# Side-chain swaps in a minibinder against an Undibacterium DUF1801 protein

Target, a DUF1801 domain-containing protein from Undibacterium: MENRVEQFLQDLRLTNAVCYELVQALRQQILSASNSTDETVQEEIKYGGILFAVEQAFCGIFAYANHVSLEFGEGAGLPDQFGVLEGKGKFRRHIKLTTLADIKNKHVMHYIKLAYQGL

Starting minibinder, 72 residues: SRLRRLAALQRIRAFRERFSEPYAELTGDREVAREARRDARENPREVELWTPDSPEYQEGLREFQEARRELQ

Co-folded model of the target and the binder:
Amino acid sequence: MENRVEQFLQDLRLTNAVCYELVQALRQQILSASNSTDETVQEEIKYGGILFAVEQAFCGIFAYANHVSLEFGEGAGLPDQFGVLEGKGKFRRHIKLTTLADIKNKHVMHYIKLAYQGL
Amino acid sequence: SRLRRLAALQRIRAFRERFSEPYAELTGDREVAREARRDARENPREVELWTPDSPEYQEGLREFQEARRELQ
């Protein structure tokens, strides 16, 4: 029996293979954030994307037709060492990704770890 | 085609869920409007998803309008 996340991913694979690969790569990095802890990152389909939480959400992935947005609900409070956080909201910031290379070039894992640790 | 229609339905659902308040204004859907207001009160930090001038909202809106035309 498939869960809602797996169904979302199967549908995305059919309709947008490029964004599917980006979402899966981001998802694996986010799920690995708790590897050195006793915590398990939970994932949930909400607001049209995938939210990731340990008791409280710390980031989410949202697919558009030609890019994927990795969003941090408390992103305004994250130190932006590499200057890649975008957004005009009071709290939310995001990283826009169009290629797999953006994951490394925009330091995605750095920001995932900051958001996770700030829980 | 079948895949294009599936993609269009996915875009509409994503916009409704992601940008529920402007979706309700564009469609007149009062139930979605009520739910969007409730979510904003109860989860203000989770639900800060849009401003009218944000590039993410503007791209989402464009994709939503294109998806609606595809399904006509």

The site combined a target helix bearing Asp11 and Thr15, strands bearing Phe62 and Glu71, and loops bearing Tyr47, Tyr64, Phe91 and Arg92. The binder met it with helices 1, 4 and 5. All structures and changes in binding were computed, and none was checked by experiment. Each mutant was compared with the parent sequence, the best design at that point.

## Arg18Tyr

Binder Arg18, in helix 1, lay against target Phe62, hydrogen-bonded to Tyr64 and formed a salt bridge with Glu71. Swapping it for tyrosine had a large negative predicted effect. The mutant could not be placed reliably on the target. Tyrosine has no positive charge to pair with target Glu71, which may explain the loss.

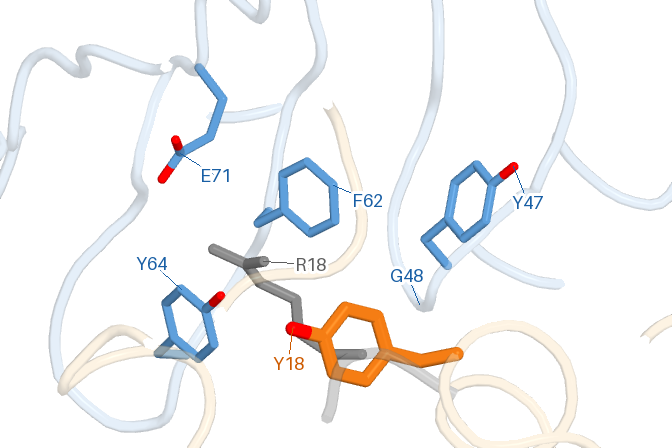
Arg18Tyr near target Phe62, Tyr64 and Glu71, with the old side chain gray, the new one orange and target residues blue. Here and below, any dashes link polar atoms that lie close in one sampled model; the description keeps to bonds found in a majority of the models.

## Glu59Arg

Arginine replaced binder Glu59, a helix 5 residue that rested on target His67. The predicted effect was neutral. Arg59 contacted target Tyr64 and hydrogen-bonded to His94, but also approached the positive Lys96. Repulsion may have offset the new contacts.

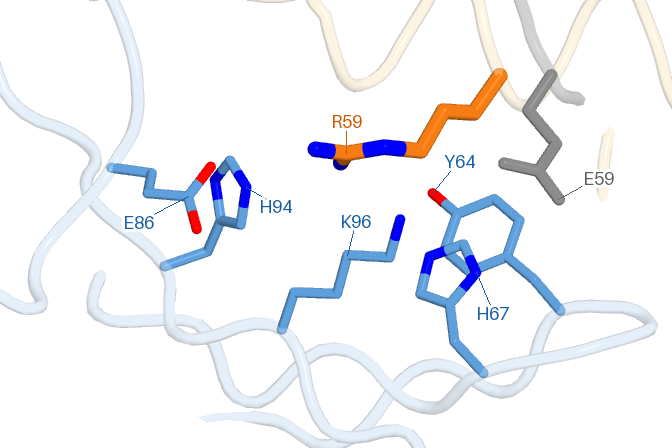
Glu59Arg with target Tyr64, His67, His94 and Lys96.

## Arg18Val

Binder Arg18, the partner of target Phe62, Tyr64 and Glu71, was swapped for valine. The predicted effect was strongly negative, and no dependable binding geometry emerged. Since neither an aromatic ring nor a small hydrophobe could substitute, the position probably needed arginine's combination of reach, charge and hydrogen bonding.

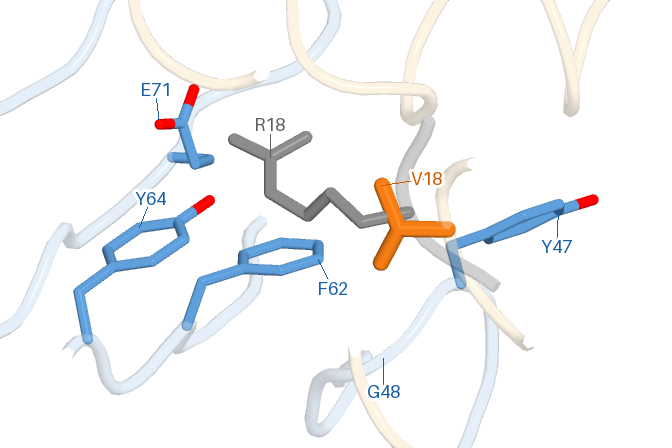
Arg18Val with target Phe62, Tyr64 and Glu71.

## Arg45Met

In helix 4, binder Arg45 formed a salt bridge with target Glu74 and leaned on Phe91. A swap to methionine was neutral for predicted binding. Met45 lay against target Gly73, Glu74 and Phe91, suggesting that a flexible, uncharged chain could serve without the salt bridge.

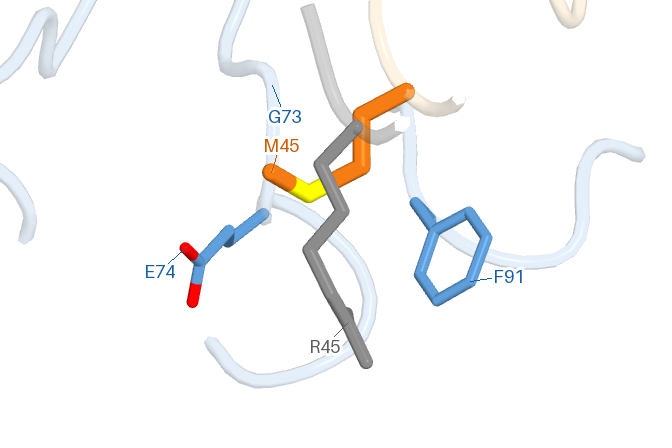
Arg45Met with target Gly73, Glu74 and Phe91.

## Arg45Trp

Tryptophan took the place of binder Arg45 beside target Glu74 and Phe91. The predicted effect was negative. Trp45 instead contacted target Gly73 and Arg92, with a backbone hydrogen bond to the latter, while binder Glu48 lost its bond to that arginine's backbone. The bulky ring may have disturbed neighboring contacts.

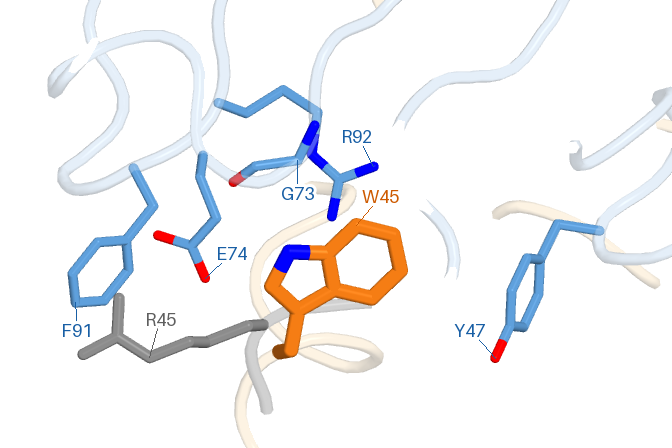
Arg45Trp with target Gly73, Glu74, Phe91 and Arg92.

## Arg45Phe

This mutant carried phenylalanine where binder Arg45 had met target Glu74 and Phe91. Its predicted effect was negative. Phe45 reached a patch including target Tyr47, Leu51, Ala57, Cys59 and Phe72, but binder Glu46 lost its polar bonds to target Lys46 and Tyr47. Neutral mutants lost those bonds too, so the cost more plausibly came from rearranging the interface around a large ring.

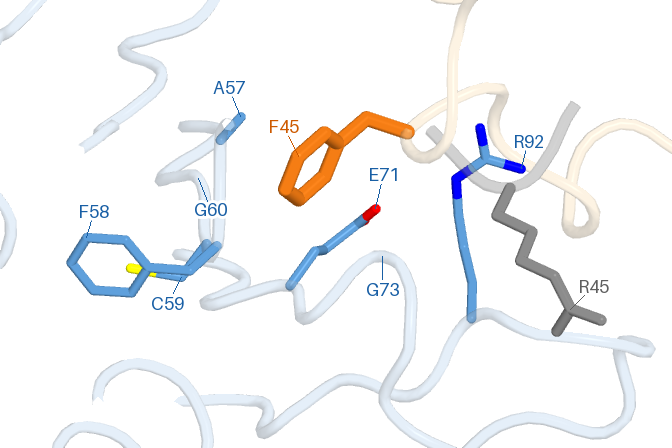
Arg45Phe with target Ala57, Cys59, Glu71 and Arg92, the old binder superimposed on the new pose.

## Leu6Gln

Binder Leu6, which touched target Thr15 from helix 1, became glutamine. The predicted effect was neutral. Gln6 kept the same contact, so this spot apparently did not require a hydrophobic side chain.

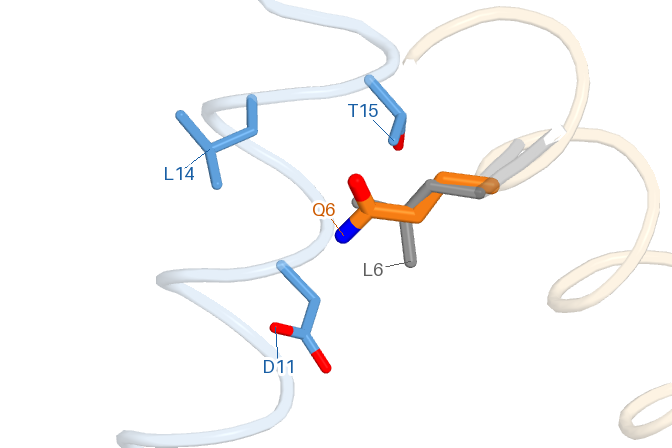
Leu6Gln with target Asp11, Leu14 and Thr15.

## Arg45Ala

A swap to alanine removed most of binder Arg45, including the group that paired with target Glu74. In the prediction, the effect was neutral. Ala45 still touched target Phe91, and binder Glu46 traded its salt bridge with target Lys46 for one with Arg92. The original arginine's charge pair appeared dispensable.

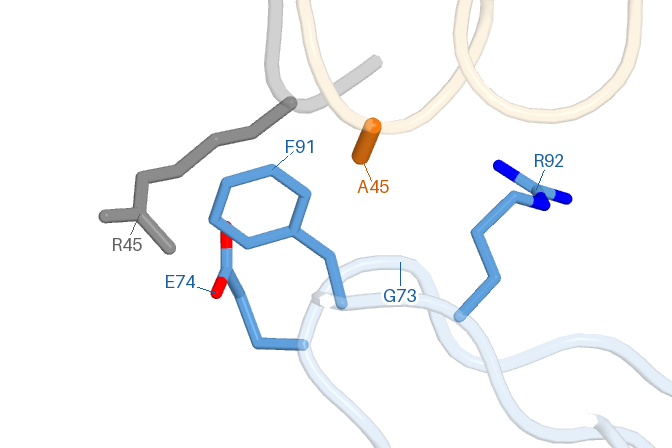
Arg45Ala with target Gly73, Glu74, Phe91 and Arg92.

## Phe19Ile

Binder Phe19, in the loop after helix 1, only grazed target Tyr64. Replacing it with isoleucine had a strongly negative predicted effect, leaving no trustworthy model of the complex. So slight a contact does not explain the result. The ring may have supported the binder's own fold next to Arg18.

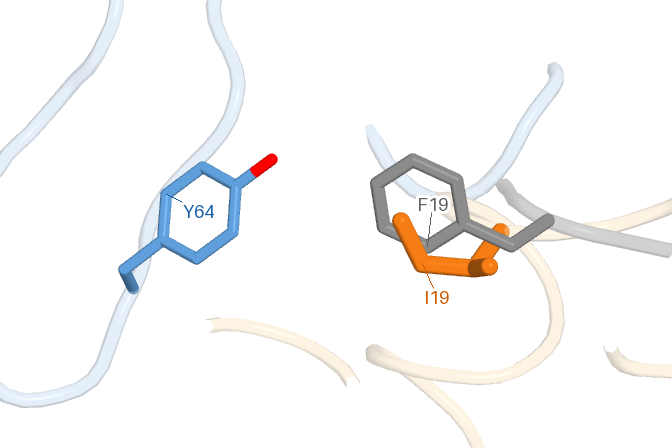
Phe19Ile near target Tyr64, the mutant superimposed on the earlier design's pose.

## Leu6Tyr

Tyrosine was substituted for binder Leu6, next to target Thr15. The swap was neutral in its predicted effect. Tyr6 kept that contact and hydrogen-bonded to target Asp11, but binder Gln10 lost its hold on target Thr15. The gain and loss may have cancelled.

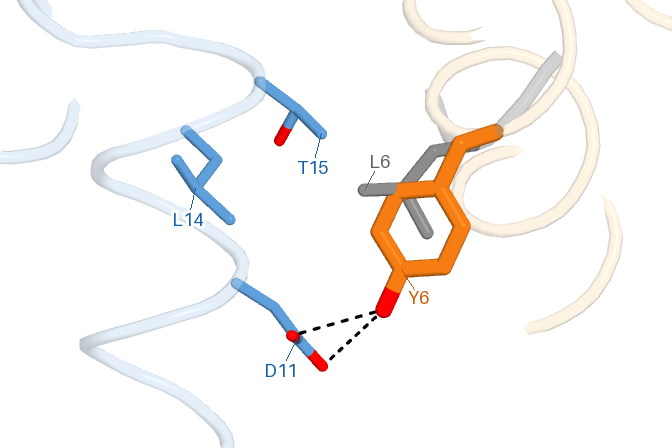
Leu6Tyr with target Asp11, Leu14 and Thr15.

## Glu17Trp

Binder Glu17, in helix 1, sat against target Tyr47 and Gly48 and hydrogen-bonded to the glycine's backbone. With tryptophan there, the predicted effect was large and negative. The mutant's placement was uncertain, but the indole was plausibly too big to fit so close to the target loop.

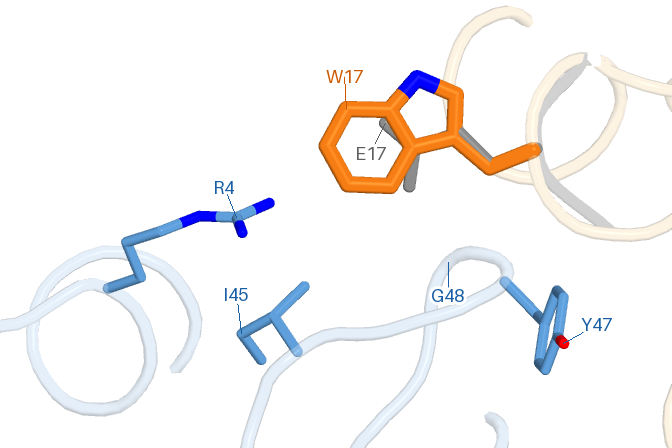
Glu17Trp with target Arg4, Ile45, Tyr47 and Gly48.

## Arg45His

Histidine replaced binder Arg45 at its contact with target Glu74 and Phe91. The predicted effect was neutral, and the starting design remained the parent sequence. His45 touched both residues and hydrogen-bonded to the glutamate. The position thus seemed to accept varied chemistry, including a small polar ring, but not the larger rings of phenylalanine and tryptophan.

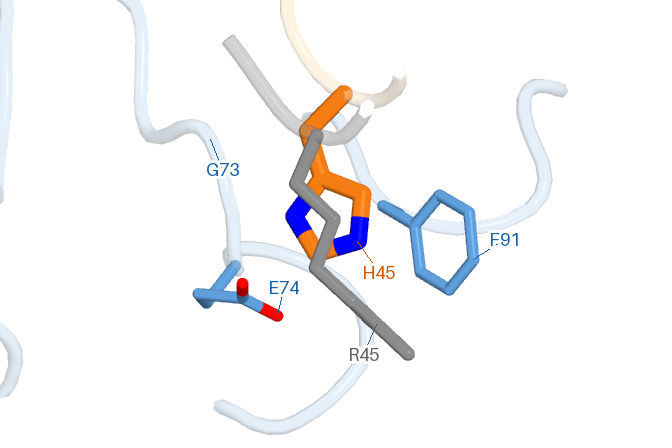
Arg45His with target Gly73, Glu74 and Phe91.

## Ala14Phe

Binder Ala14, in helix 1, made only glancing contact with target Tyr47 and Gly48. Swapping it for phenylalanine had a large positive predicted effect, and this mutant became the parent sequence. Phe14 settled against target Phe8. Binder Leu3 also gained contact with target Leu14, and binder Arg18 with target Tyr47. The ring probably filled space that the methyl group had left empty, seating the helix more fully.

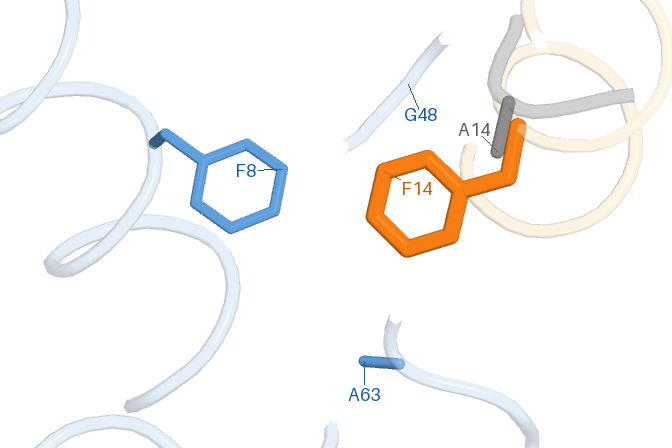
Ala14Phe with target Phe8, Gly48 and Ala63.

## Glu17Asp

In the new parent sequence, binder Glu17 still rested on target Tyr47 and Gly48. Shortening it to aspartate had a positive predicted effect, and Ala14Phe + Glu17Asp was carried forward. Asp17 touched only target Tyr47, while binder Phe14 moved from target Phe8 to Phe62 and Tyr64. The shorter chain may have let helix 1 settle nearer those aromatic residues.

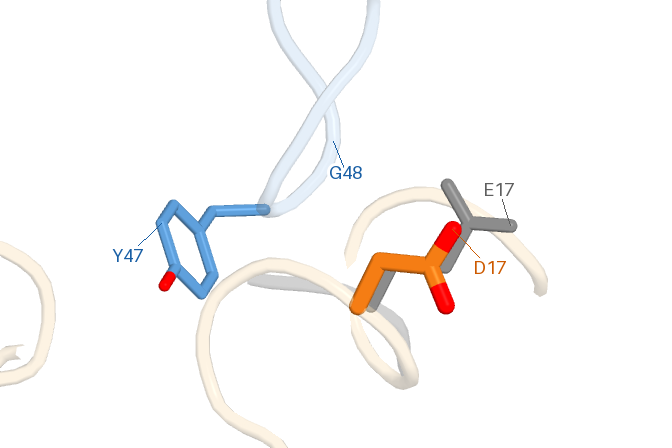
Glu17Asp with target Tyr47 and Gly48.

## Leu6Arg

Binder Leu6, still against target Thr15, was changed to arginine. The effect on predicted binding was neutral. Arg6 retained the contact, and both it and binder Arg13 formed salt bridges with target Asp11, while binder Phe14 lost contact with target Phe62. Charge pairs must compete with water, which may be why these brought no net gain.

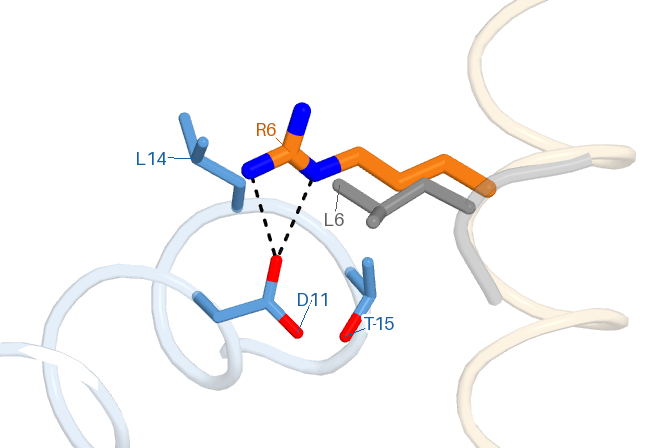
Leu6Arg with target Asp11, Leu14 and Thr15.

## Arg11Phe

Binder Arg11, in helix 1, hydrogen-bonded to the backbone of target Ala63 and lay along Tyr64. For the phenylalanine mutant, the predicted effect was negative. Phe11 contacted target Tyr64 and Ala65, but its ring could not supply the hydrogen bond, and binder Gln10 lost its bond to the backbone of target Asp11. Those polar links probably mattered more than the added nonpolar surface.

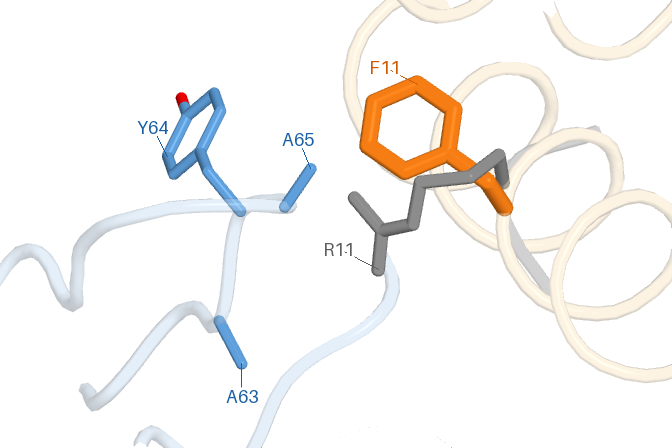
Arg11Phe with target Ala63, Tyr64 and Ala65.

## Asp17Asn

Binder Asp17, which touched target Tyr47, was swapped for its uncharged counterpart, asparagine. The predicted effect was neutral, so aspartate stayed. Asn17 made the same contact, suggesting that compact size mattered more here than negative charge.

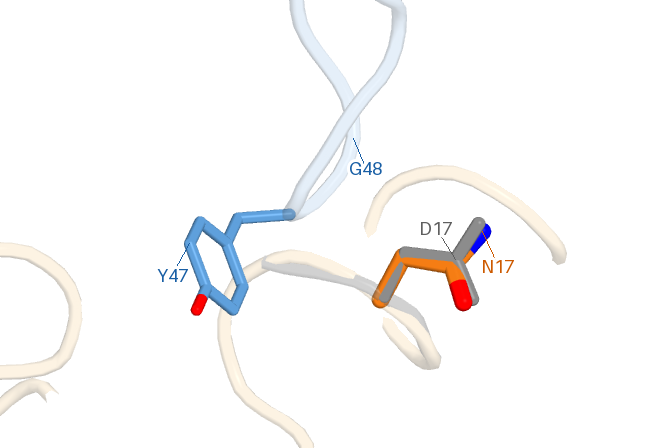
Asp17Asn with target Tyr47 and Gly48.

## Gln58Glu

Binder Gln58, in helix 5, had no persistent contact with the target. Changing it to glutamate had a positive predicted effect, and the swap joined the parent sequence. Glu58 likewise found no lasting partner. Elsewhere, binder Glu46 regained its bonds to target Lys46 and Tyr47 and binder Arg11 reached target Ala65, while contacts such as binder Phe14 with target Phe62 and binder Asp17 with target Tyr47 disappeared. These shifts do not clearly explain the gain, which may reflect longer-range electrostatics or a change within the binder.

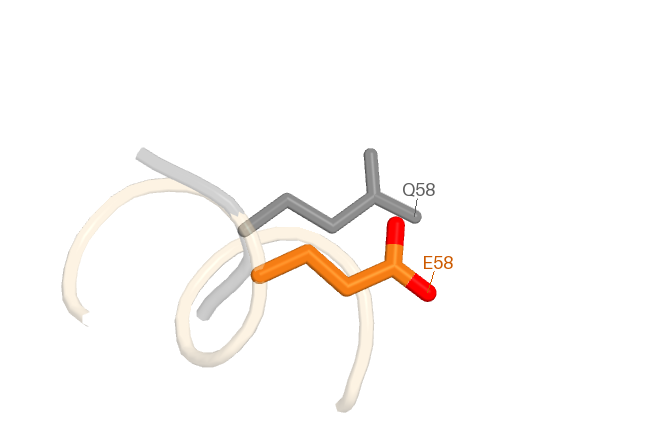
Gln58Glu, with no target residue near enough to be drawn.

## Ala14Phe + Glu17Asp + Gln58Glu

The best design overall: SRLRRLAALQRIRFFRDRFSEPYAELTGDREVAREARRDARENPREVELWTPDSPEYEEGLREFQEARRELQ

Relative to the start, the predicted effect of the combined swaps was large and positive, and the interface was modelled with confidence. Binder Phe14 now lay against target Gly48 and Tyr64. Binder Arg18 rested on target Tyr47 and Phe62, close to the like-charged Arg92 and without its original salt bridge. Binder Trp50 covered the target patch around Leu51, Ala57, Cys59 and Phe72 that the Arg45Phe mutant had reached.

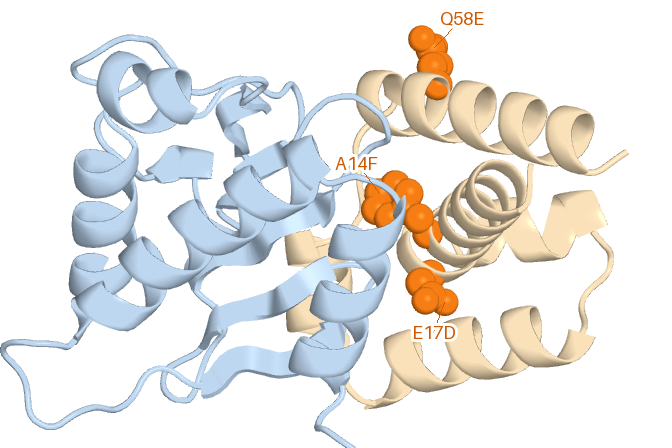
The final complex, with the target pale blue, the binder pale orange and the side chains from Ala14Phe + Glu17Asp + Gln58Glu as orange spheres.

## What the target wants from a binder

The predictions favored a helix 1 fitted to the target's aromatic residues Tyr47, Phe62 and Tyr64. On the binder, that meant phenylalanine at position 14, a short polar residue such as aspartate or asparagine at 17, and arginines at 11 and 18, able to combine packing with polar bonds. They also favored Phe19 and Glu58, although neither made much direct contact. Binder Gln10, Glu46, Trp50 and Glu63 contributed to the modelled interface but were never swapped, so their requirements remain untested.

Binder positions 6 and 45 tolerated several side chains, and position 59 a charge reversal, without predicted benefit. The predictions argued against replacing Arg18 with tyrosine or valine, replacing Phe19 with isoleucine, and placing large aromatic rings at positions 11, 17 or 45. Added bulk was favored only at position 14, where a small residue appeared to have left room.